Tuning an antibody against a PemK/MazF family toxin

The target is a type II toxin-antitoxin system PemK/MazF family toxin from Enterobacterales: MPPKKGTSKFKRGQIWNIDLSPTRGHEIRTGVKDNTRPCLILSPSNVNNIGMVFIAPITQGASDIASEEGFLVTLSGAGTKTAGKIVLNQSRFLDIKDRVSSSSPVEKVDNYIVEECLGKLNAILDLELEEED

The starting binder is an antibody Fv: VH: DVQLQESGPSLVKPSQTLSLTCSVTGDIISSRIWSWIRKFPGNRLEYMGYVDGSGNTLYNPSLKSRISITRDTSKNQYYLDLNSVTTEDTATYYCANKQLDYWGQGTLVTVSA VL: DIVLTQSPATLSVTPGNSVSLSCRASQSILNIIHWYQQKSHESPRLLIKYGRRLQSGIPSRFRGRGRGTRFRLSINSVETEDFGMYFCQQDYSTPLTFGGGTKLEIK

Structure prediction before any mutation:
């Protein structure tokens, strides 16, 4: 791993407008060439400093992508500037430095939103082994 | 830290409107999503609904159009109105945040003639 | 609505022994289930989120497990402070629903 010069500007809990192009299949999209949309950073700084950042996109669409609460975390009315729902089953790692056009995040959300996202993402990915009953 | 406190009448007559207030301290009400829950005799819990920081609501369908949850950001309070009550609405009413990790102490409301 | 069925309704235990409380969902809810304790004259207290995530200040003798439709809350070496009601709650689909509760009482 090459050494890093400084701390990445990308931090867990920040929302950035990120170009998700190209998209395929059931991947979330804007319907135009430039598929830029708000995304929440979920990876911690020590991961982000390496270069790949784990993000979840945010949509305002009334899509049936995931109508169940288990795939979504609602931002509308949660005191954030960004409205919509975080779509956790669309999460991915991206090298985002060339996918953002701004020098600063849109905002940083409260930690409880991040905690909800991580809990639901854990459930989506079935990350814990269990013994049989 | 965040604290919630219910207030309102302890006795309501059938067919009237049950009106409760939740006072929030330690947080700004417009920054979060706030819920009402009730516990019936016999320990059955029912999630009633929420109001978000923009005033949008989501209600349990079992309450249909009988329920209204509103807020007053200048007083840092949110409210429950349940109209056309019957004795079946007798319960302890709790306010809580949406995540249900901060709860008020609860207030018993009896619906009786 | 997703129905959560808790069993048994009442569980009598001598302090020091271990218990397991059951919660069954009418459909799969992954592990998006939360557990609450409610003692007499108190508000519900969140114990576990997302099936297994122990909340701050909750003793490690509490453990949750399960995925899909079958869930359990275990208490290793029950203490006298643990007696009370226990509820499961699903956060997978609206409306949010609770189980009917299990009363944990001294034998």
């Amino acid at each position: 791993m090459p050494p890093k010069k400084g701390t990445s500007k990308f931090k867990r809990g920040q929302i950035w407008n990120i170009d998700l192009s190209p998209t395929r299949g059931h991947e979330i999209r804007t319907g135009v060439k430039d598929n830029t949309r708000p995304c929440l950073i979920l990876s911690p700084s020590n991961v982000n400093n390496i270069g790949m950042v784990f993000i979840a996109p945010i949509t305002q669409g009334a899509s049936d992508i995931a109508s169940e609460e288990g795939f979504l975390v609602t931002l509308s009315g949660a005191g954030t500037k960004t409205a919509g729902k975080i779509v956790l089953n669309q999460s991915r790692f991206l090298d985002i430095k060339d996918r953002v056009s701004s020098s600063s995040p849109v905002e940083k959300v409260d930690n409880y939103i991040v905690e909800e996202c991580l809990g639901k993402l854990n459930a989506i990915l079935d990350l814990e082994l269990e013994e049989e009953d | 830290d965040v604290q919630l406190q219910e207030s309102g009448p302890s006795l309501v007559k059938p067919s009237q409107t049950l009106s409760l207030t939740c006072s929030v301290t330690g947080d700004i009400i417009s920054s979060r999503i706030w819920s009402w829950i009730r516990k019936f005799p016999g320990n059955r819990l029912e999630y009633m609904g929420y109001v978000d920081g923009s005033g949008n609501t989501l209600y349990n369908p079992s309450l249909k159009s009988r329920i209204s949850i509103t807020r007053d950001t200048s007083k840092n309070q949110y409210y429950l109105d349940l109209n056309s009550v019957t004795t079946e609405d007798t319960a302890t009413y709790y306010c809580a945040n949406k995540q249900l990790d901060y709860w008020g102490q609860g207030t018993l409301v009896t619906v009786s003639a | 609505d997703i129905v959560l069925t808790q069993s048994p309704a009442t569980l009598s235990v001598t302090p020091g022994n271990s218990v397991s409380l059951s919660c069954r969902a009418s459909q799969s809810i992954l592990n998006i289930i939360h557990w609450y304790q409610q003692k007499s004259h108190e508000s519900p207290r969140l114990l576990i989120k997302y099936g297994r995530r122990l909340q701050s200040g909750i003793p490690s003798r509490f453990r949750g497990r399960g995925r899909g439709t079958r869930f359990r809350l275990s208490i290793n070496s029950v203490e006298t402070e643990d007696f009370g009601m226990y509820f499961c709650q699903q956060d997978y689909s609206t409306p949010l629903t609770f189980g009917g509760g299990t009363k944990l009482e001294i034998k």

Numbering runs sequentially along each chain. H: and L: mark the binder's heavy and light chains, and unprefixed residues belong to the target. Every structure and binding outcome here is predicted, not measured.

The site joins an acidic stretch at Glu68 to Phe71, a loop at Ser76 to Gly79, and a helix from Tyr112 to Ile124 with an acidic tail beyond it. The heavy chain meets the loop and the start of the helix, while the light chain covers the rest. Each mutant is built on, and compared with, the working design, meaning the best one so far.

We begin with L:Y50G, in CDR-L2, where the tyrosine lies against Gly119 and Lys120. In a word, the prediction is worse. The mutant has no reliable modelled pose. Glycine leaves a helix surface bare, so the ring probably supplies useful packing.

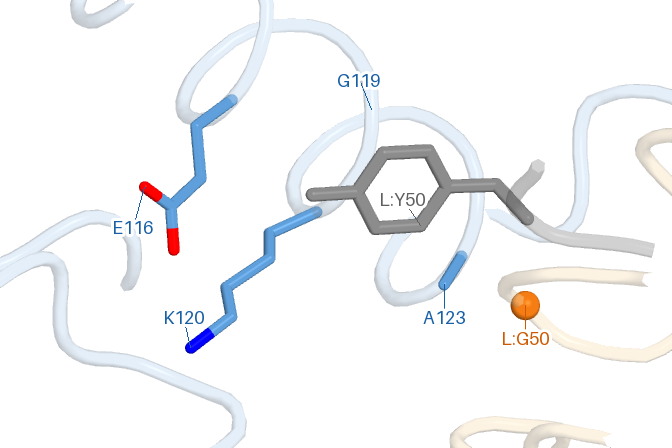
L:Y50G beside Glu116, Gly119, Lys120 and Ala123, with the old side chain gray, the new one orange and target residues blue. Only one of the repeated predictions is pictured each time, with dashes for its possible hydrogen bonds; some don't hold up in repeat predictions, and the text doesn't count them.

L:N31I replaces a CDR-L1 asparagine that rests on Ala123. Carrying it, the binder is predicted to attach less firmly. Again the pose is too uncertain to read. A branched, nonpolar side chain may fit poorly this close to the helix.

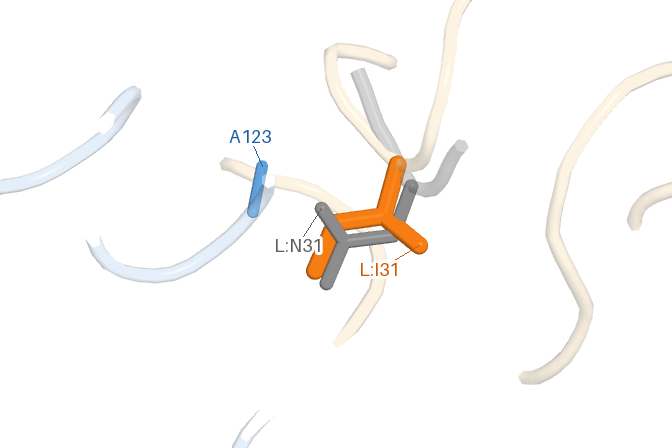
L:N31I beside Ala123.

The next mutant combines H:D52S, H:G53K, L:N31S and L:Y50I. H:Asp52 touches Gly77, H:Gly53 makes a backbone hydrogen bond to it, and the light-chain pair sit on Ala123, Gly119 and Lys120. The set is predicted to reduce affinity. No dependable pose emerges, and blame cannot be assigned to any one change.

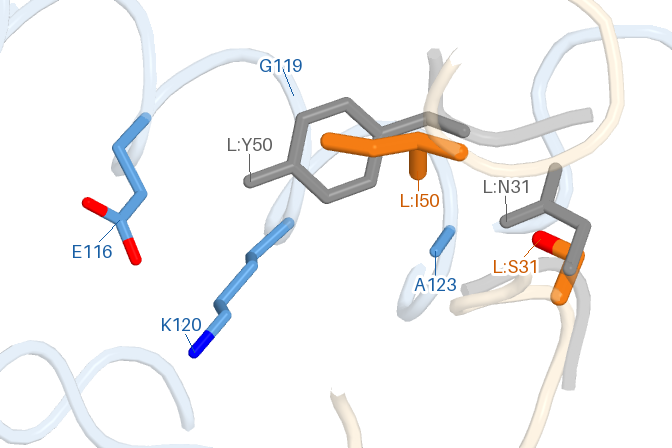
L:Y50I and L:N31S near Glu116, Gly119, Lys120 and Ala123.

Now L:N31S alone alters the asparagine on Ala123. The computed verdict is better, and this becomes the working design. Serine only grazes Ala123, and H:Ile33 loses its packing on Ala78, so added contact is not the explanation. Considering the isoleucine result too, a small polar residue may simply leave the helix more room.

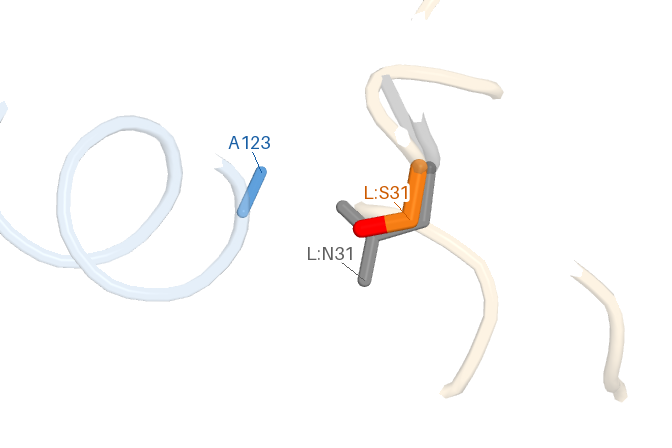
L:N31S beside Ala123.

L:S93R replaces a CDR-L3 serine that brushes Glu69. The binder is expected to attach about as firmly as before, so the serine stays. Arginine forms a salt bridge with Glu68, but the cost of shedding water and fixing a flexible side chain may cancel the gain.

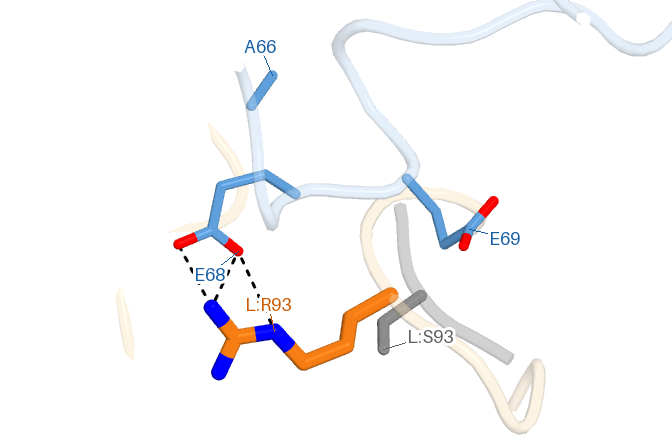
L:S93R near Ala66, Glu68 and Glu69.

H:S31K, H:G53D, L:L30F and L:Y92P come together. H:Ser31 lightly touches Ala78, Gly79, Asp110 and Tyr112, and H:Gly53 grazes Ser76. L:Leu30 leans on Ile124, while L:Tyr92 packs against Gly70 and bonds to its backbone. Predicted affinity falls sharply, and no trustworthy pose remains. Proline could disrupt the backbone pairing, though the other changes are also suspects.

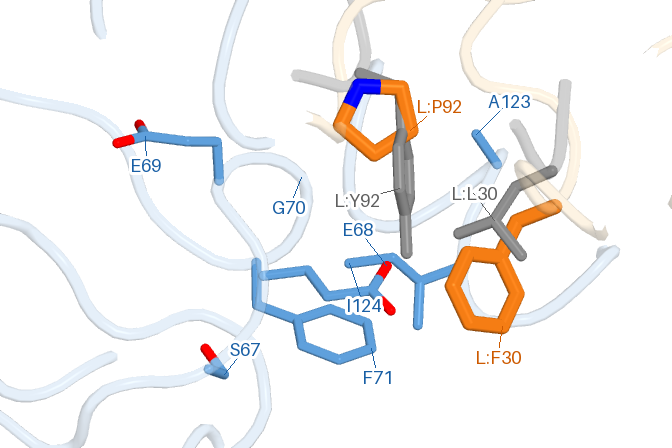
L:Y92P and L:L30F near Glu68 to Phe71, Ala123 and Ile124.

H:S54R changes a CDR-H2 serine that just reaches Gly77. The prediction is neutral, and the change is not kept. Arginine skims Gly77 and Thr80, while L:Arg52 gains contact with Glu130. The new charge finds no partner, which probably explains why little changes.

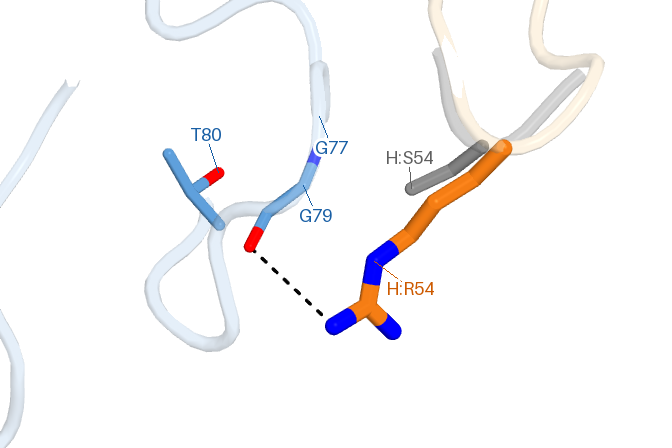
H:S54R near Gly77, Gly79 and Thr80, with the old binder laid onto the new pose.

L:Y92L changes the tyrosine that packs and hydrogen-bonds at Gly70. This mutant is predicted to hold the target less firmly. Leucine contacts Glu68 and pairs with the backbone of Glu69 and Gly70. H:Lys98 gains a salt bridge to Glu69, but L:Arg67 loses its hydrogen bond to Ala123. Since backbone pairing survives, the aromatic ring itself seems to matter.

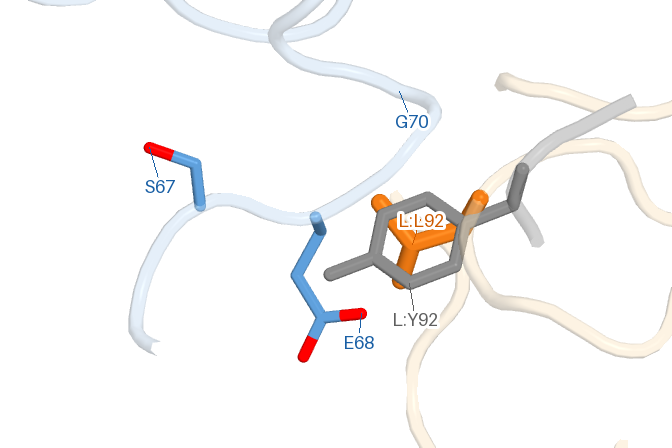
L:Y92L near Ser67, Glu68 and Gly70.

L:D91E lengthens a CDR-L3 acid that sits near the like-charged Glu116. The change is predicted to enhance affinity and joins the working design. Glutamate packs against Lys120, forms a salt bridge with it, and makes a backbone hydrogen bond with Gly70. H:Lys98 also pairs with Glu69, and H:Gln99 packs on Glu116. The extra methylene apparently brings a positive partner within reach, outweighing repulsion from Glu69 and Glu116.

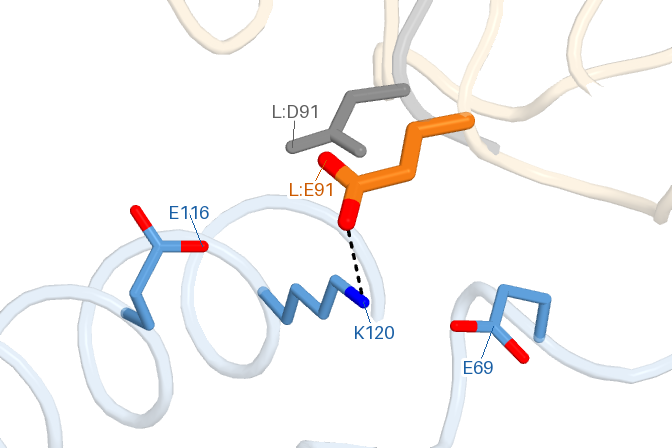
L:D91E among Glu69, Glu116 and Lys120.

Next come H:S30D, H:G53P, H:K98R and L:L30I. H:Ser30 and H:Gly53 bond to the backbone of Gly79 and Ser76, respectively. H:Lys98 pairs with Glu69, and L:Leu30 rests on Ile124. The modelled result is worse. Both backbone bonds disappear, the arginine turns to Thr74 and Glu116, and the isoleucine contacts Phe71. Despite new hydrogen bonds elsewhere, H:Arg32, H:Ile33 and H:Gln99 each lose packing, suggesting a less snug heavy chain.

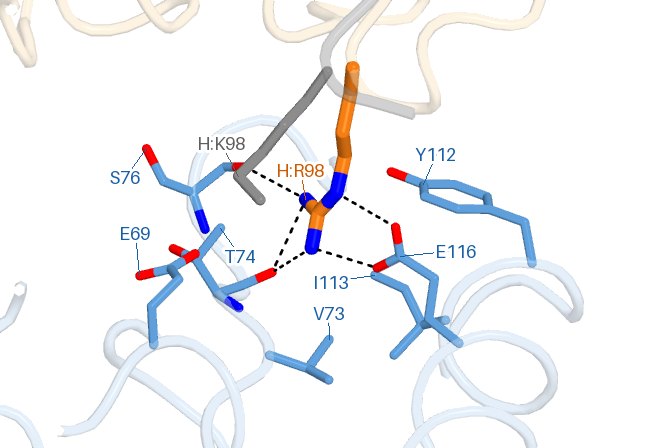
H:K98R near Glu69, Thr74, Ser76, Tyr112 and Glu116.

Another mutant carries H:R32G, H:G53F, L:Y92R and L:S93R. H:Arg32 lies on Tyr112, H:Gly53 bonds to the Ser76 backbone, L:Tyr92 bonds to Glu69 and Gly70, and L:Ser93 brushes Glu69. Attachment is predicted to be less firm. Both new arginines form salt bridges with Glu68, and the phenylalanine covers Leu75 and Ser76. However, H:Gly32 makes no lasting contact, and H:Gln99 and L:Thr94 lose packing. The added charge pairs may not repay those losses.

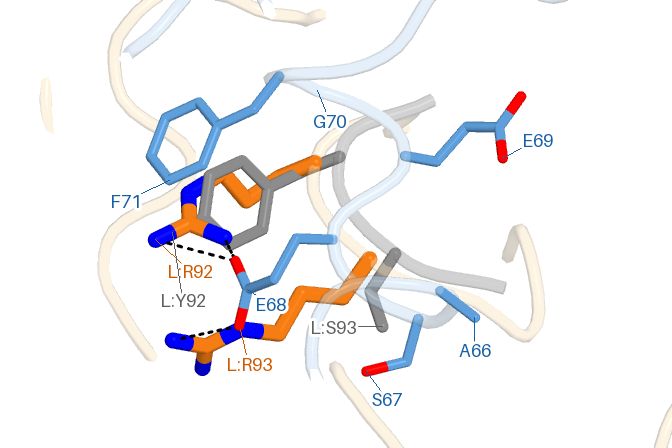
L:Y92R and L:S93R along Ala66 to Phe71.

H:Y50N, H:S54Q, L:L30P and L:S93Q follow. H:Tyr50 grazes Thr74 and Lys85, H:Ser54 bonds to the Ala78 backbone, L:Leu30 packs on Ile124, and L:Ser93 brushes Glu69. Together they reduce computed affinity. L:Gln93 hydrogen-bonds to Glu68, but H:Asn50 makes no stable contact, H:Gln54 loses the bond, and L:Pro30 hardly meets the helix. H:Gln99 and L:Ile32 also lose helix packing, a plausible cause of the decline.

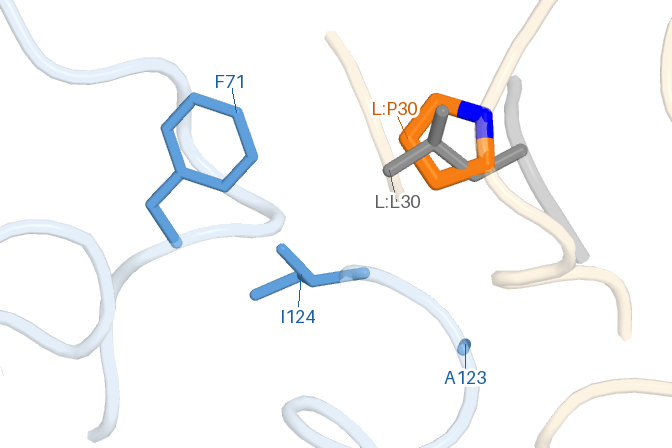
L:L30P near Phe71, Ala123 and Ile124.

Now consider H:S54N, H:D101N, L:L30I and L:R53L. H:Ser54 bonds to Ala78, H:Asp101 has no lasting target contact, L:Leu30 rests on Ile124, and L:Arg53 skims Glu115, Leu118 and Gly119. The prediction is better, and all four enter the working design. L:Ile30 keeps the Ile124 contact, H:Asn54 and L:Leu53 touch only lightly, and H:Asn101 stays clear. The gain may be indirect, since H:Arg32 now pairs with Asp110, H:Ile33 packs on Ala78, and L:Ile32 reaches Lys120. No single change can take the credit.

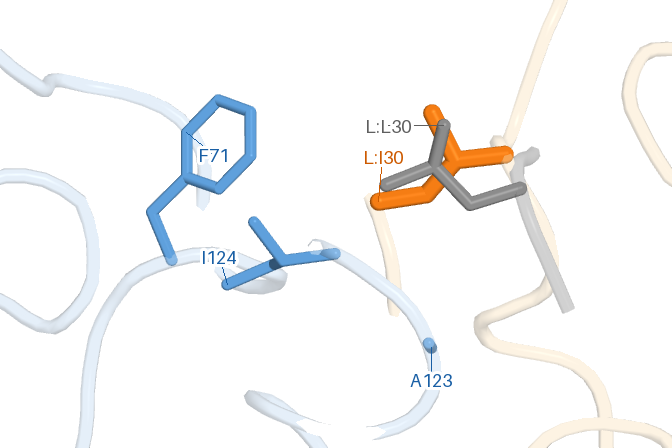
L:L30I near Phe71, Ala123 and Ile124.

H:D52N, L:I30V, L:S31N and L:Y92V alter residues touching Gly77, Ile124, Ala123 and Glu68 to Phe71, respectively. The binder is predicted to attach far less firmly. H:Asn52 adds a hydrogen bond to Ser76, and L:Asn31 again presses on Ala123. L:Val30 hardly reaches Ile124, while L:Val92 keeps only backbone bonds. The H:Lys98 salt bridge and the L:Arg67 bond to Ala123 also go. Thinner packing and reversal of the helpful serine change probably contribute.

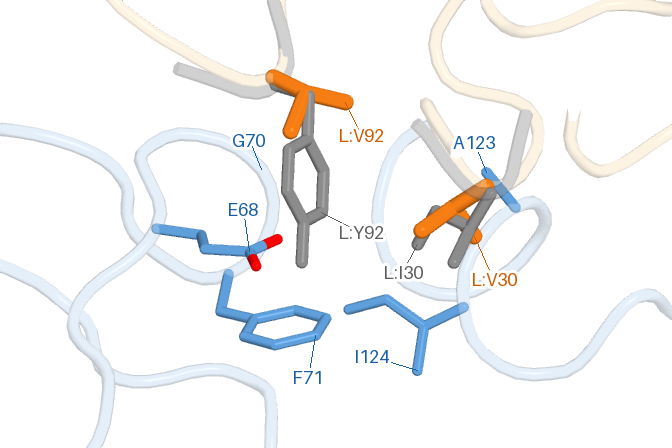
L:Y92V and L:I30V near Glu68, Gly70, Phe71, Ala123 and Ile124.

H:S30G removes a CDR-H1 side chain at a position that grazes Gly77 and Gly79. Predicted affinity is essentially unchanged, so serine stays. Glycine makes no lasting contact, suggesting that this edge contributes little.

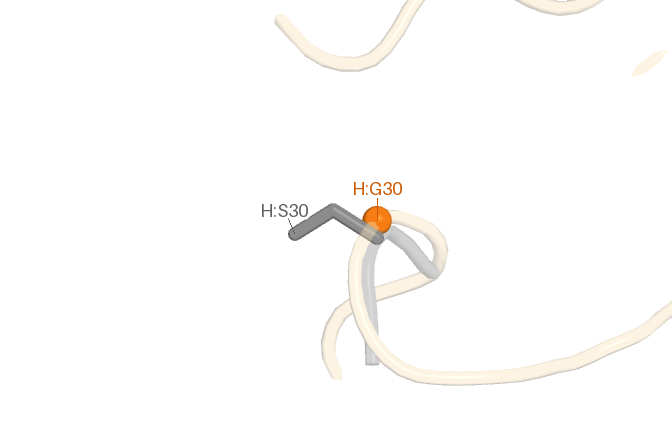
H:S30G, with no target residue close enough to be drawn.

The best design carries H:S54N, H:D101N, L:L30I, L:N31S, L:R53L and L:D91E. It is predicted to bind far better than the start, with a confidently modelled interface.

Its sequence is: VH: DVQLQESGPSLVKPSQTLSLTCSVTGDIISSRIWSWIRKFPGNRLEYMGYVDGNGNTLYNPSLKSRISITRDTSKNQYYLDLNSVTTEDTATYYCANKQLNYWGQGTLVTVSA VL: DIVLTQSPATLSVTPGNSVSLSCRASQSIISIIHWYQQKSHESPRLLIKYGRLLQSGIPSRFRGRGRGTRFRLSINSVETEDFGMYFCQQEYSTPLTFGGGTKLEIK

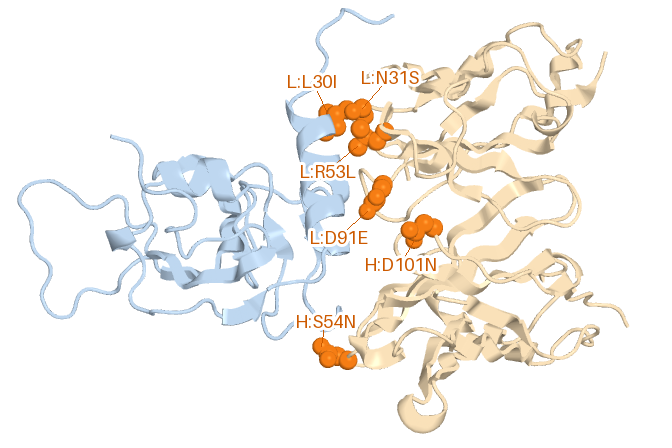
The whole final complex, with the target pale blue, the binder pale orange and side chains that differ from the start as orange spheres.

For this target, the predictions favor close packing along the helix: an aromatic L:Tyr50 over Gly119 and Lys120, aliphatic L:Ile30 and L:Ile32 against Ile124 and Ala123, and a small serine at L:31. They favor a glutamate at L:91, long enough to reach Lys120, and a tyrosine at L:92, combining backbone pairing at Glu69 and Gly70 with packing on Glu68 and Phe71.

Around that core, the best model matches basic residues to target acids: H:Arg32 to Asp110, H:Lys98 to Glu69, L:Arg67 to Asp126 and L:Arg52 to Glu128. H:Gln99 engages Tyr112 and Glu116, while H:Ile33, H:Asp52 and H:Gly53 hold the loop around Gly77. Every mutant replacing H:Gly53 fares worse, although none changes it alone.

The predictions argue against giving up either light-chain tyrosine, at L:50 or L:92, and against crowding L:31. They offer no clear reward for adding arginine at L:93 or H:54, so a new charge is best judged by the fit of the whole interface.